Stepwise mutation of an antibody Fv against a BON domain-containing protein

The target is a BON domain-containing protein from Streptosporangiaceae.

Target sequence: METPQYVAARVQRALAEDDRTNELGIRVDVRGDQVYLRGQVPCDERRHLIEAVAREAAPGLTVHNEIRLLEVHEPGEEEHL

Starting Fv, numbered sequentially along each chain: VH: QVQLQQSGPELVRPGASVKISCKASGYISTLYLINWVKQRPGQGLEWIGWIDPFYGITKYNEKFKGKATLTVDKSSSTAFMQLSSLTSEDSAVYFCATSHRSYIDYWGQGTTVTVSS VL: DIVMTQAAFSNPVTLGTSASISCRSSKSLLRIFGINRLYWYLQRPGQSPQLLIYRASNRFSGVPDRFSGSGSGTDFALRISRVEAEDVGVYYCGQSAESPYTFGTGTKLELK

All structures and binding effects are modelled in silico rather than measured, with each variant judged by a computed score for its interface.

Step 1 combines VH Y55F with VL R37M and S96G, and the modelled interface deteriorates. In the starting design, VH Y55 lies against target E45, H48 and L49, while VL S96 only grazes target D19. VL R37 forms a salt bridge with that aspartate, touches target E17 and hydrogen-bonds to the backbone of target A16. The variant cannot be placed reliably. Losing the arginine's polar contacts is a plausible cause, but the mutations are not tested separately. The starting design remains the baseline.

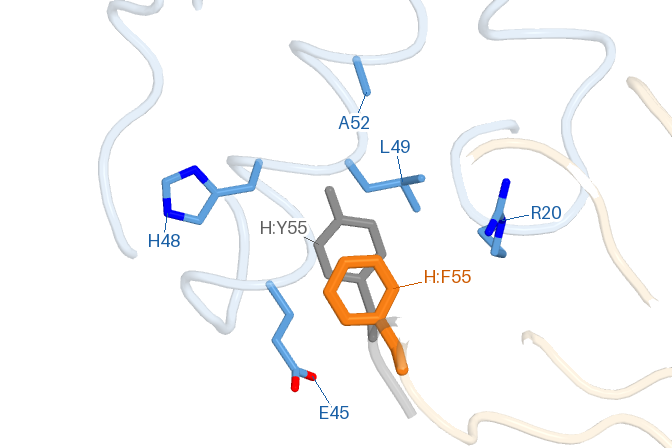
VH Y55F near target R20, E45, H48, L49 and A52, with the old side chain in gray, the new one in orange and target residues in blue. Dashes in these pictures mark polar contacts in a single prediction; only those that persist from model to model count as bonds in the text.

Step 2, VL Y101I, gives a much poorer predicted binder and is discarded. The tyrosine rests on target D19 and hydrogen-bonds to it, whereas the variant has no dependable pose. Isoleucine is shorter and lacks a hydroxyl, which suggests that reaching the aspartate with a hydrogen-bond donor matters.

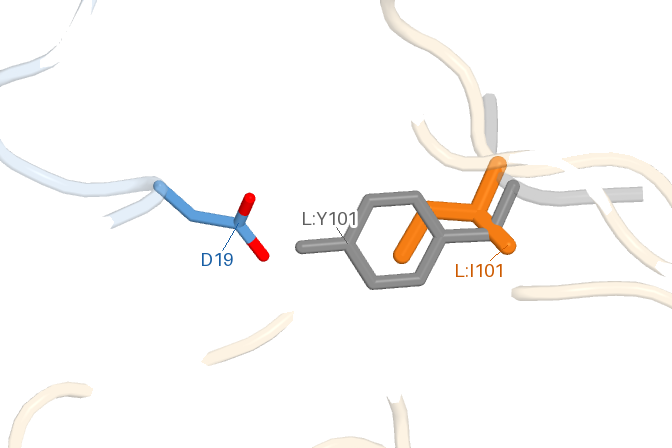
VL Y101I beside target D19.

In step 3, VH I57L comes out ahead in the prediction and enters the baseline. Isoleucine contacts target R46; leucine keeps that contact and also reaches target R20. Its different branching probably fits better against the aliphatic parts of these arginines.

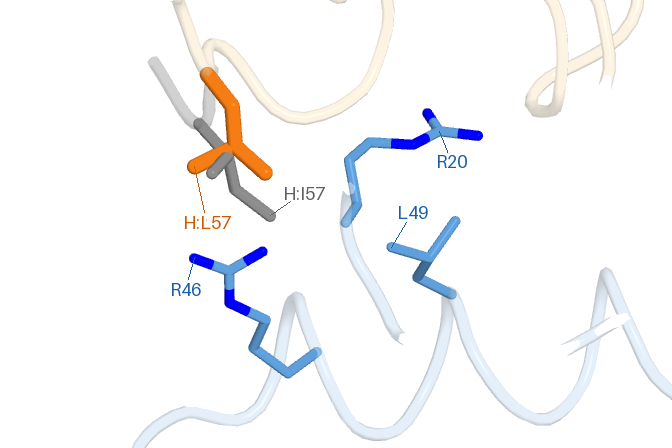
VH I57L with target R20, R46 and L49.

Step 4 introduces VH L33F, D52K and Y55F, which together are predicted to destabilize the complex severely. In the baseline, VH L33 and D52 both touch target R20, the aspartate forming a salt bridge, and VH Y55 lies near target E45. No convincing pose emerges for the variant. A lysine facing the arginine would be expected to repel it, although either phenylalanine may also contribute. None of these mutations is kept.

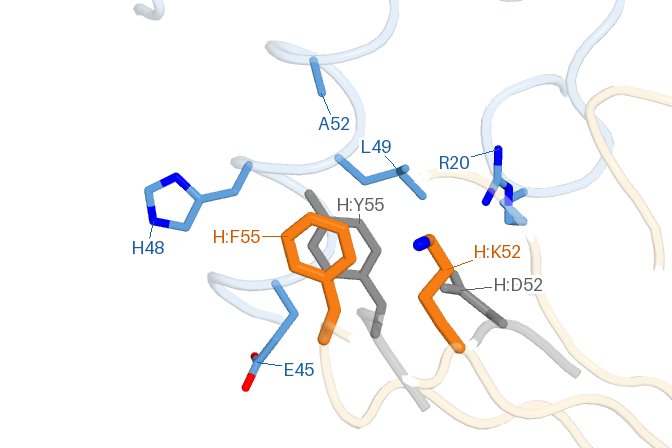
VH Y55F and D52K with target R20, E45, H48, L49 and A52.

Step 5 brings together VH Y55H, VH L57E and VL N36Q, and the modelled interface improves. VH E57 trades leucine's packing for a salt bridge with target R46. VH H55 touches only target E45, and VL position 36 has no steady contact before or after. Elsewhere, VL F33 gains a backbone hydrogen bond to target R13 and VL I35 reaches target A16, while VH D52 loses its packing against target R20 and VH S102 its bond to the backbone of target E17. The new charge pair is an attractive explanation, but its share is not isolated. All three mutations pass into the baseline.

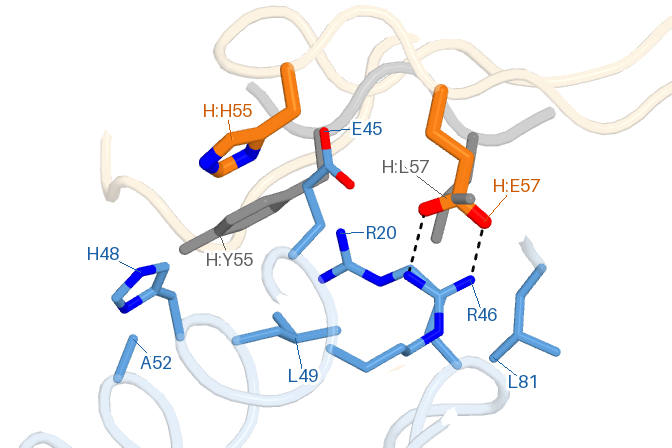
VH Y55H and L57E among target residues including R20, E45, R46, H48 and L49.

The step 6 variant, VH H100K, is inferior by the score and is set aside. Histidine hydrogen-bonds to target E56, whereas lysine lies against it and forms a salt bridge; VH S102 also regains its bond to the backbone of target E17. These apparently favorable contacts do not explain the result.

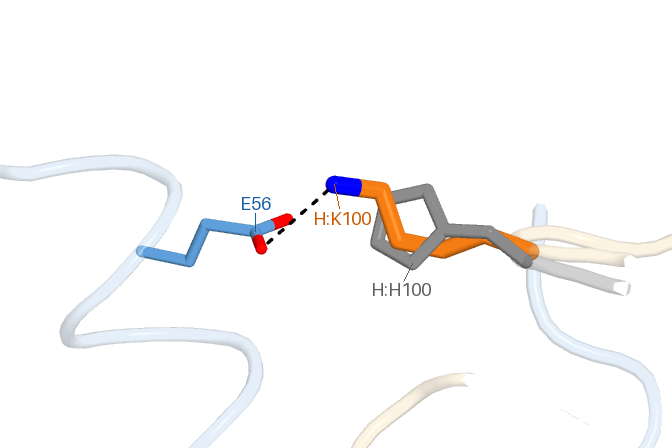
VH H100K beside target E56.

With VH L31H in step 7, the modelled interface deteriorates sharply, so leucine stays. Its side chain sits against A52, V53 and E56 on a target helix, and it makes a backbone hydrogen bond to target R20. The variant's placement is uncertain, but a polar ring probably suits this partly hydrophobic patch poorly.

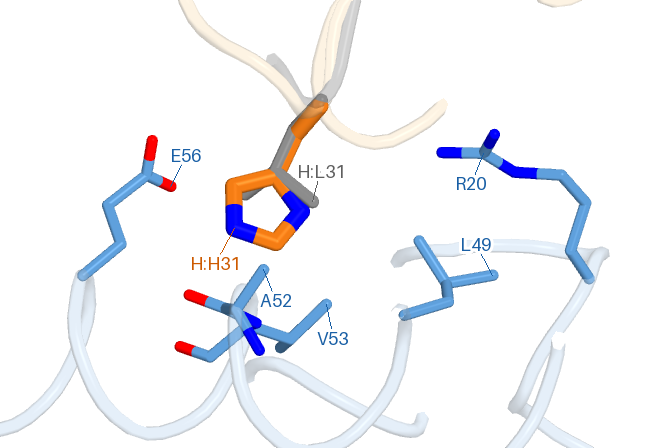
VH L31H, laid onto the baseline pose, with target R20, L49, A52, V53 and E56.

Step 8, VH S102T, comes out behind in the prediction and is dropped. In the current baseline, serine hydrogen-bonds to both the backbone and the side chain of target D19. Threonine merely rests against target D18 and D19 and bonds instead to the backbone of target E17. Hydrogen bonds from VL F33 to target R13 and from VL R37 to target E17 also disappear. The added methyl group seems to disturb a close fit against the target loop.

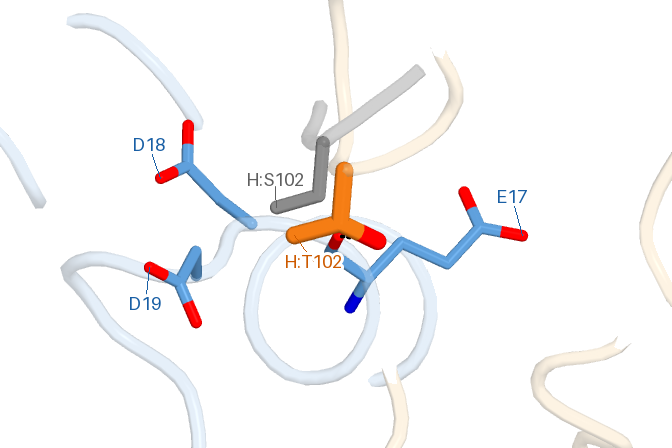
VH S102T with target E17, D18 and D19.

In step 9, VL R55M leaves predicted binding essentially unchanged, and the baseline retains arginine. Methionine preserves the packing against target E17 but gives up the salt bridge, which suggests that this charge pair brings little net benefit.

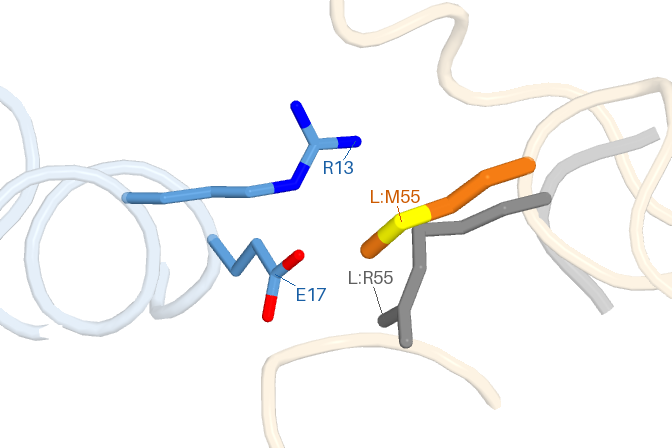
VL R55M with target R13 and E17.

Step 10 combines VH S29A, T30S and H100Q, yielding a far poorer predicted binder that is not pursued. Beforehand, VH S29 and T30 only brush target E56 and A52, respectively, while VH H100 hydrogen-bonds to target E56. The variant lacks a trustworthy pose. Losing the histidine may matter, but its effect cannot be separated from the CDR-H1 changes.

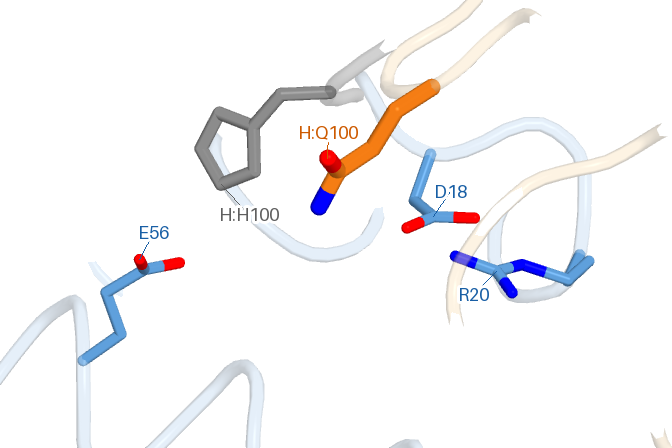
VH H100Q with target D18, R20 and E56.

Step 11 pairs VH Y32S with VH Y103A and is predicted to stabilize the complex. Neither position contacts the target steadily, before or after, yet VH S29 gains a hydrogen bond to target E56. Removing aromatic bulk may let the loops settle differently, an indirect effect that cannot be assigned to either mutation alone. Both join the baseline.

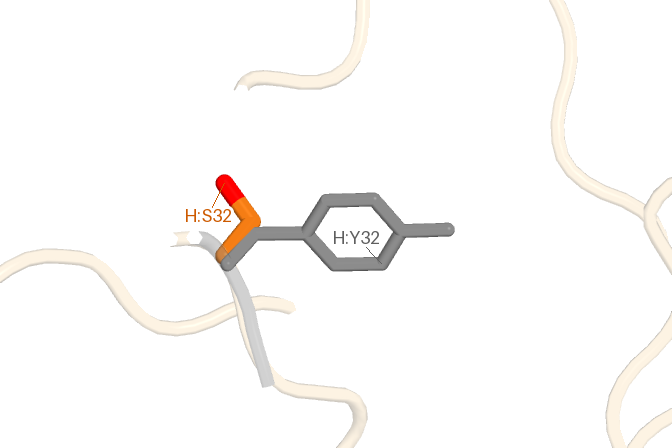
VH Y32S, with no target residue close enough to be drawn.

The reversion VH H55Y in step 12 is inferior by the score, and histidine is retained. By now the histidine has no steady target contact, while tyrosine lies against target E45. The prediction thus prefers histidine in this background, for a reason the contacts do not reveal.

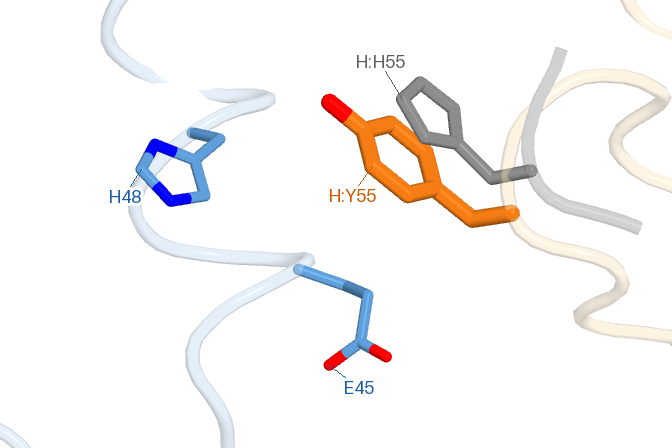
VH H55Y with target E45 and H48.

In step 13, VH S29P and R101T together come out far behind in the prediction, and neither is kept. VH R101 lies against target A14 and E17 and forms salt bridges with target E17 and E56; threonine retains only the packing against E17. Proline also removes the hydrogen bond from VH S29 to target E56. Both mutations strip polar partners from that glutamate, and either could contribute to the decline.

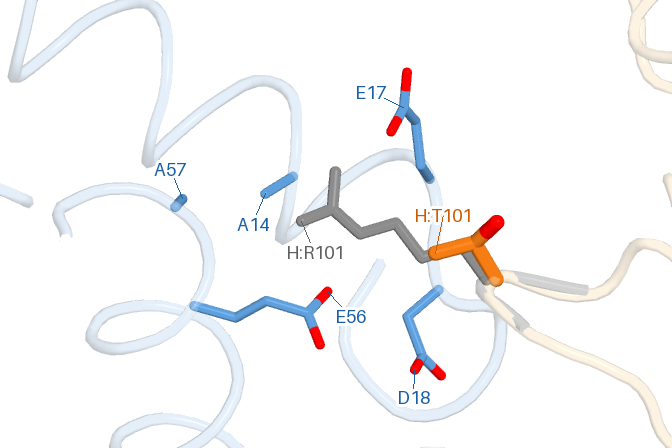
VH R101T with target A14, E17, D18, E56 and A57.

Step 14, VH S102R, is predicted to destabilize the complex strongly and is rejected. Arginine replaces serine's hydrogen bonds to target D19 with a salt bridge, touches target E17 and bonds to target N22. VH W50 and K59 also gain contacts with target D19. However, VH H100 loses its bond to target E56, VL I35 its packing against target A16, and VL R37 its bond to the backbone of target E17. As with threonine, a larger residue appears to disrupt the surrounding interface.

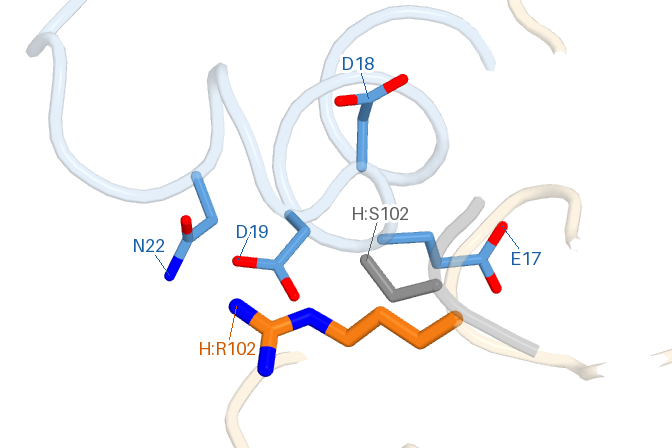
VH S102R with target E17, D18, D19 and N22.

VL F33L, in step 15, makes a better predicted binder, which becomes the baseline. Phenylalanine lies against target Q12 and A16. Leucine contacts target R13 and A16 and makes a backbone hydrogen bond to R13. The smaller hydrophobic side chain may let CDR-L1 sit more snugly on this helix.

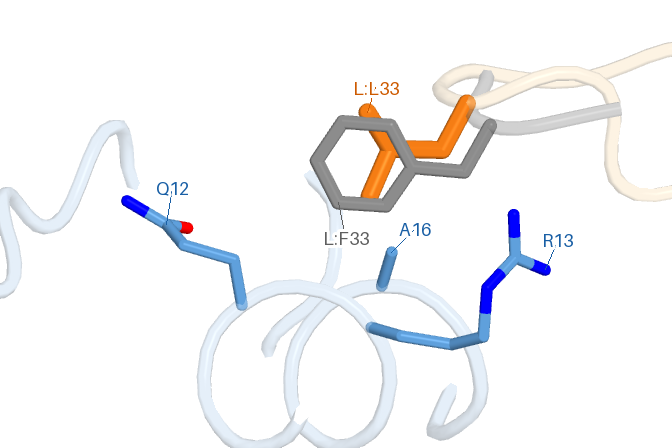
VL F33L with target Q12, R13 and A16.

In step 16, VH R101F is markedly inferior by the score, and arginine stays. The variant cannot be positioned with confidence. Phenylalanine offers bulk but cannot reproduce the salt bridges to target E17 and E56. Consistent with step 13, this points to a need for a long, positively charged side chain between the glutamates.

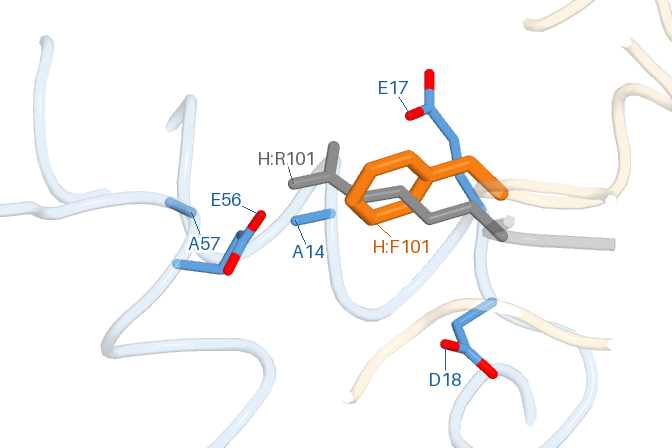
VH R101F with target A14, E17, D18, E56 and A57.

Step 17 introduces VL R55E, and the modelled interface deteriorates greatly, leaving the baseline as it is. Arginine pairs with target E17, whereas the glutamate variant has no reliable pose. Because methionine is tolerated here, repulsion between like charges is a likelier cause than the lost salt bridge.

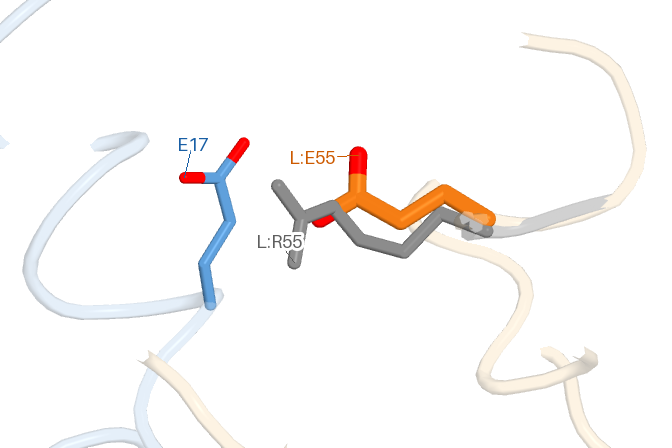
VL R55E, laid onto the baseline pose, beside target E17.

The best design overall is the baseline from step 15, carrying VH Y32S, Y55H, I57E and Y103A with VL F33L and N36Q. It is a far better predicted binder than the starting Fv, and its interface is modelled with confidence.

Final sequence: VH: QVQLQQSGPELVRPGASVKISCKASGYISTLSLINWVKQRPGQGLEWIGWIDPFHGETKYNEKFKGKATLTVDKSSSTAFMQLSSLTSEDSAVYFCATSHRSAIDYWGQGTTVTVSS VL: DIVMTQAAFSNPVTLGTSASISCRSSKSLLRILGIQRLYWYLQRPGQSPQLLIYRASNRFSGVPDRFSGSGSGTDFALRISRVEAEDVGVYYCGQSAESPYTFGTGTKLELK

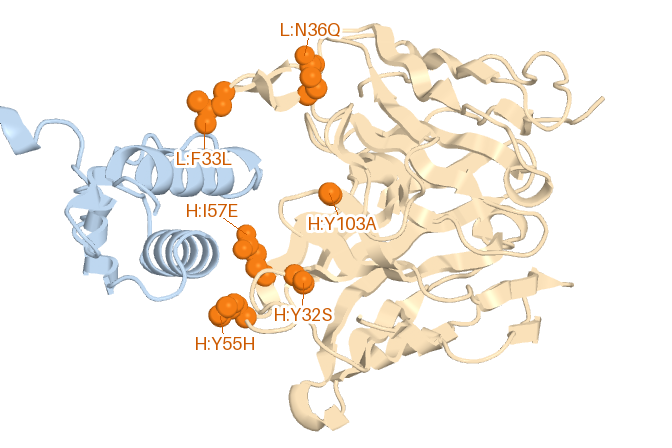
The whole final complex, with the target in pale blue, the binder in pale orange and side chains that differ from the start as orange spheres.

The predictions favor a binder that meets target E17, D19 and E56 with well-placed cations and hydrogen-bond donors. Arginine at VH 101 spans the glutamates, with VH H100 and S29 also bonding to target E56. Around target D19, they favor a small serine at VH 102 and tyrosine at VL 101, while VL R37 holds the nearby target backbone. The target's R20 and R46 are matched by acidic VH D52 and E57, with VH L33 and W50 lying against R20. Leucine suits both VH 31, against target A52 and V53, and VL 33, against target R13 and A16. Histidine is preferred to tyrosine at VH 55, and small residues at VH 32 and 103 are favored as a pair.

The predictions argue against an acid at VL 55, histidine at VH 31, larger residues at VH 102, and replacing VH H100, VH R101 or VL Y101. A positive charge at VH 52 is probably also best avoided. An added salt bridge does not by itself improve predicted binding, and fit with the neighboring contacts appears to matter as much as charge.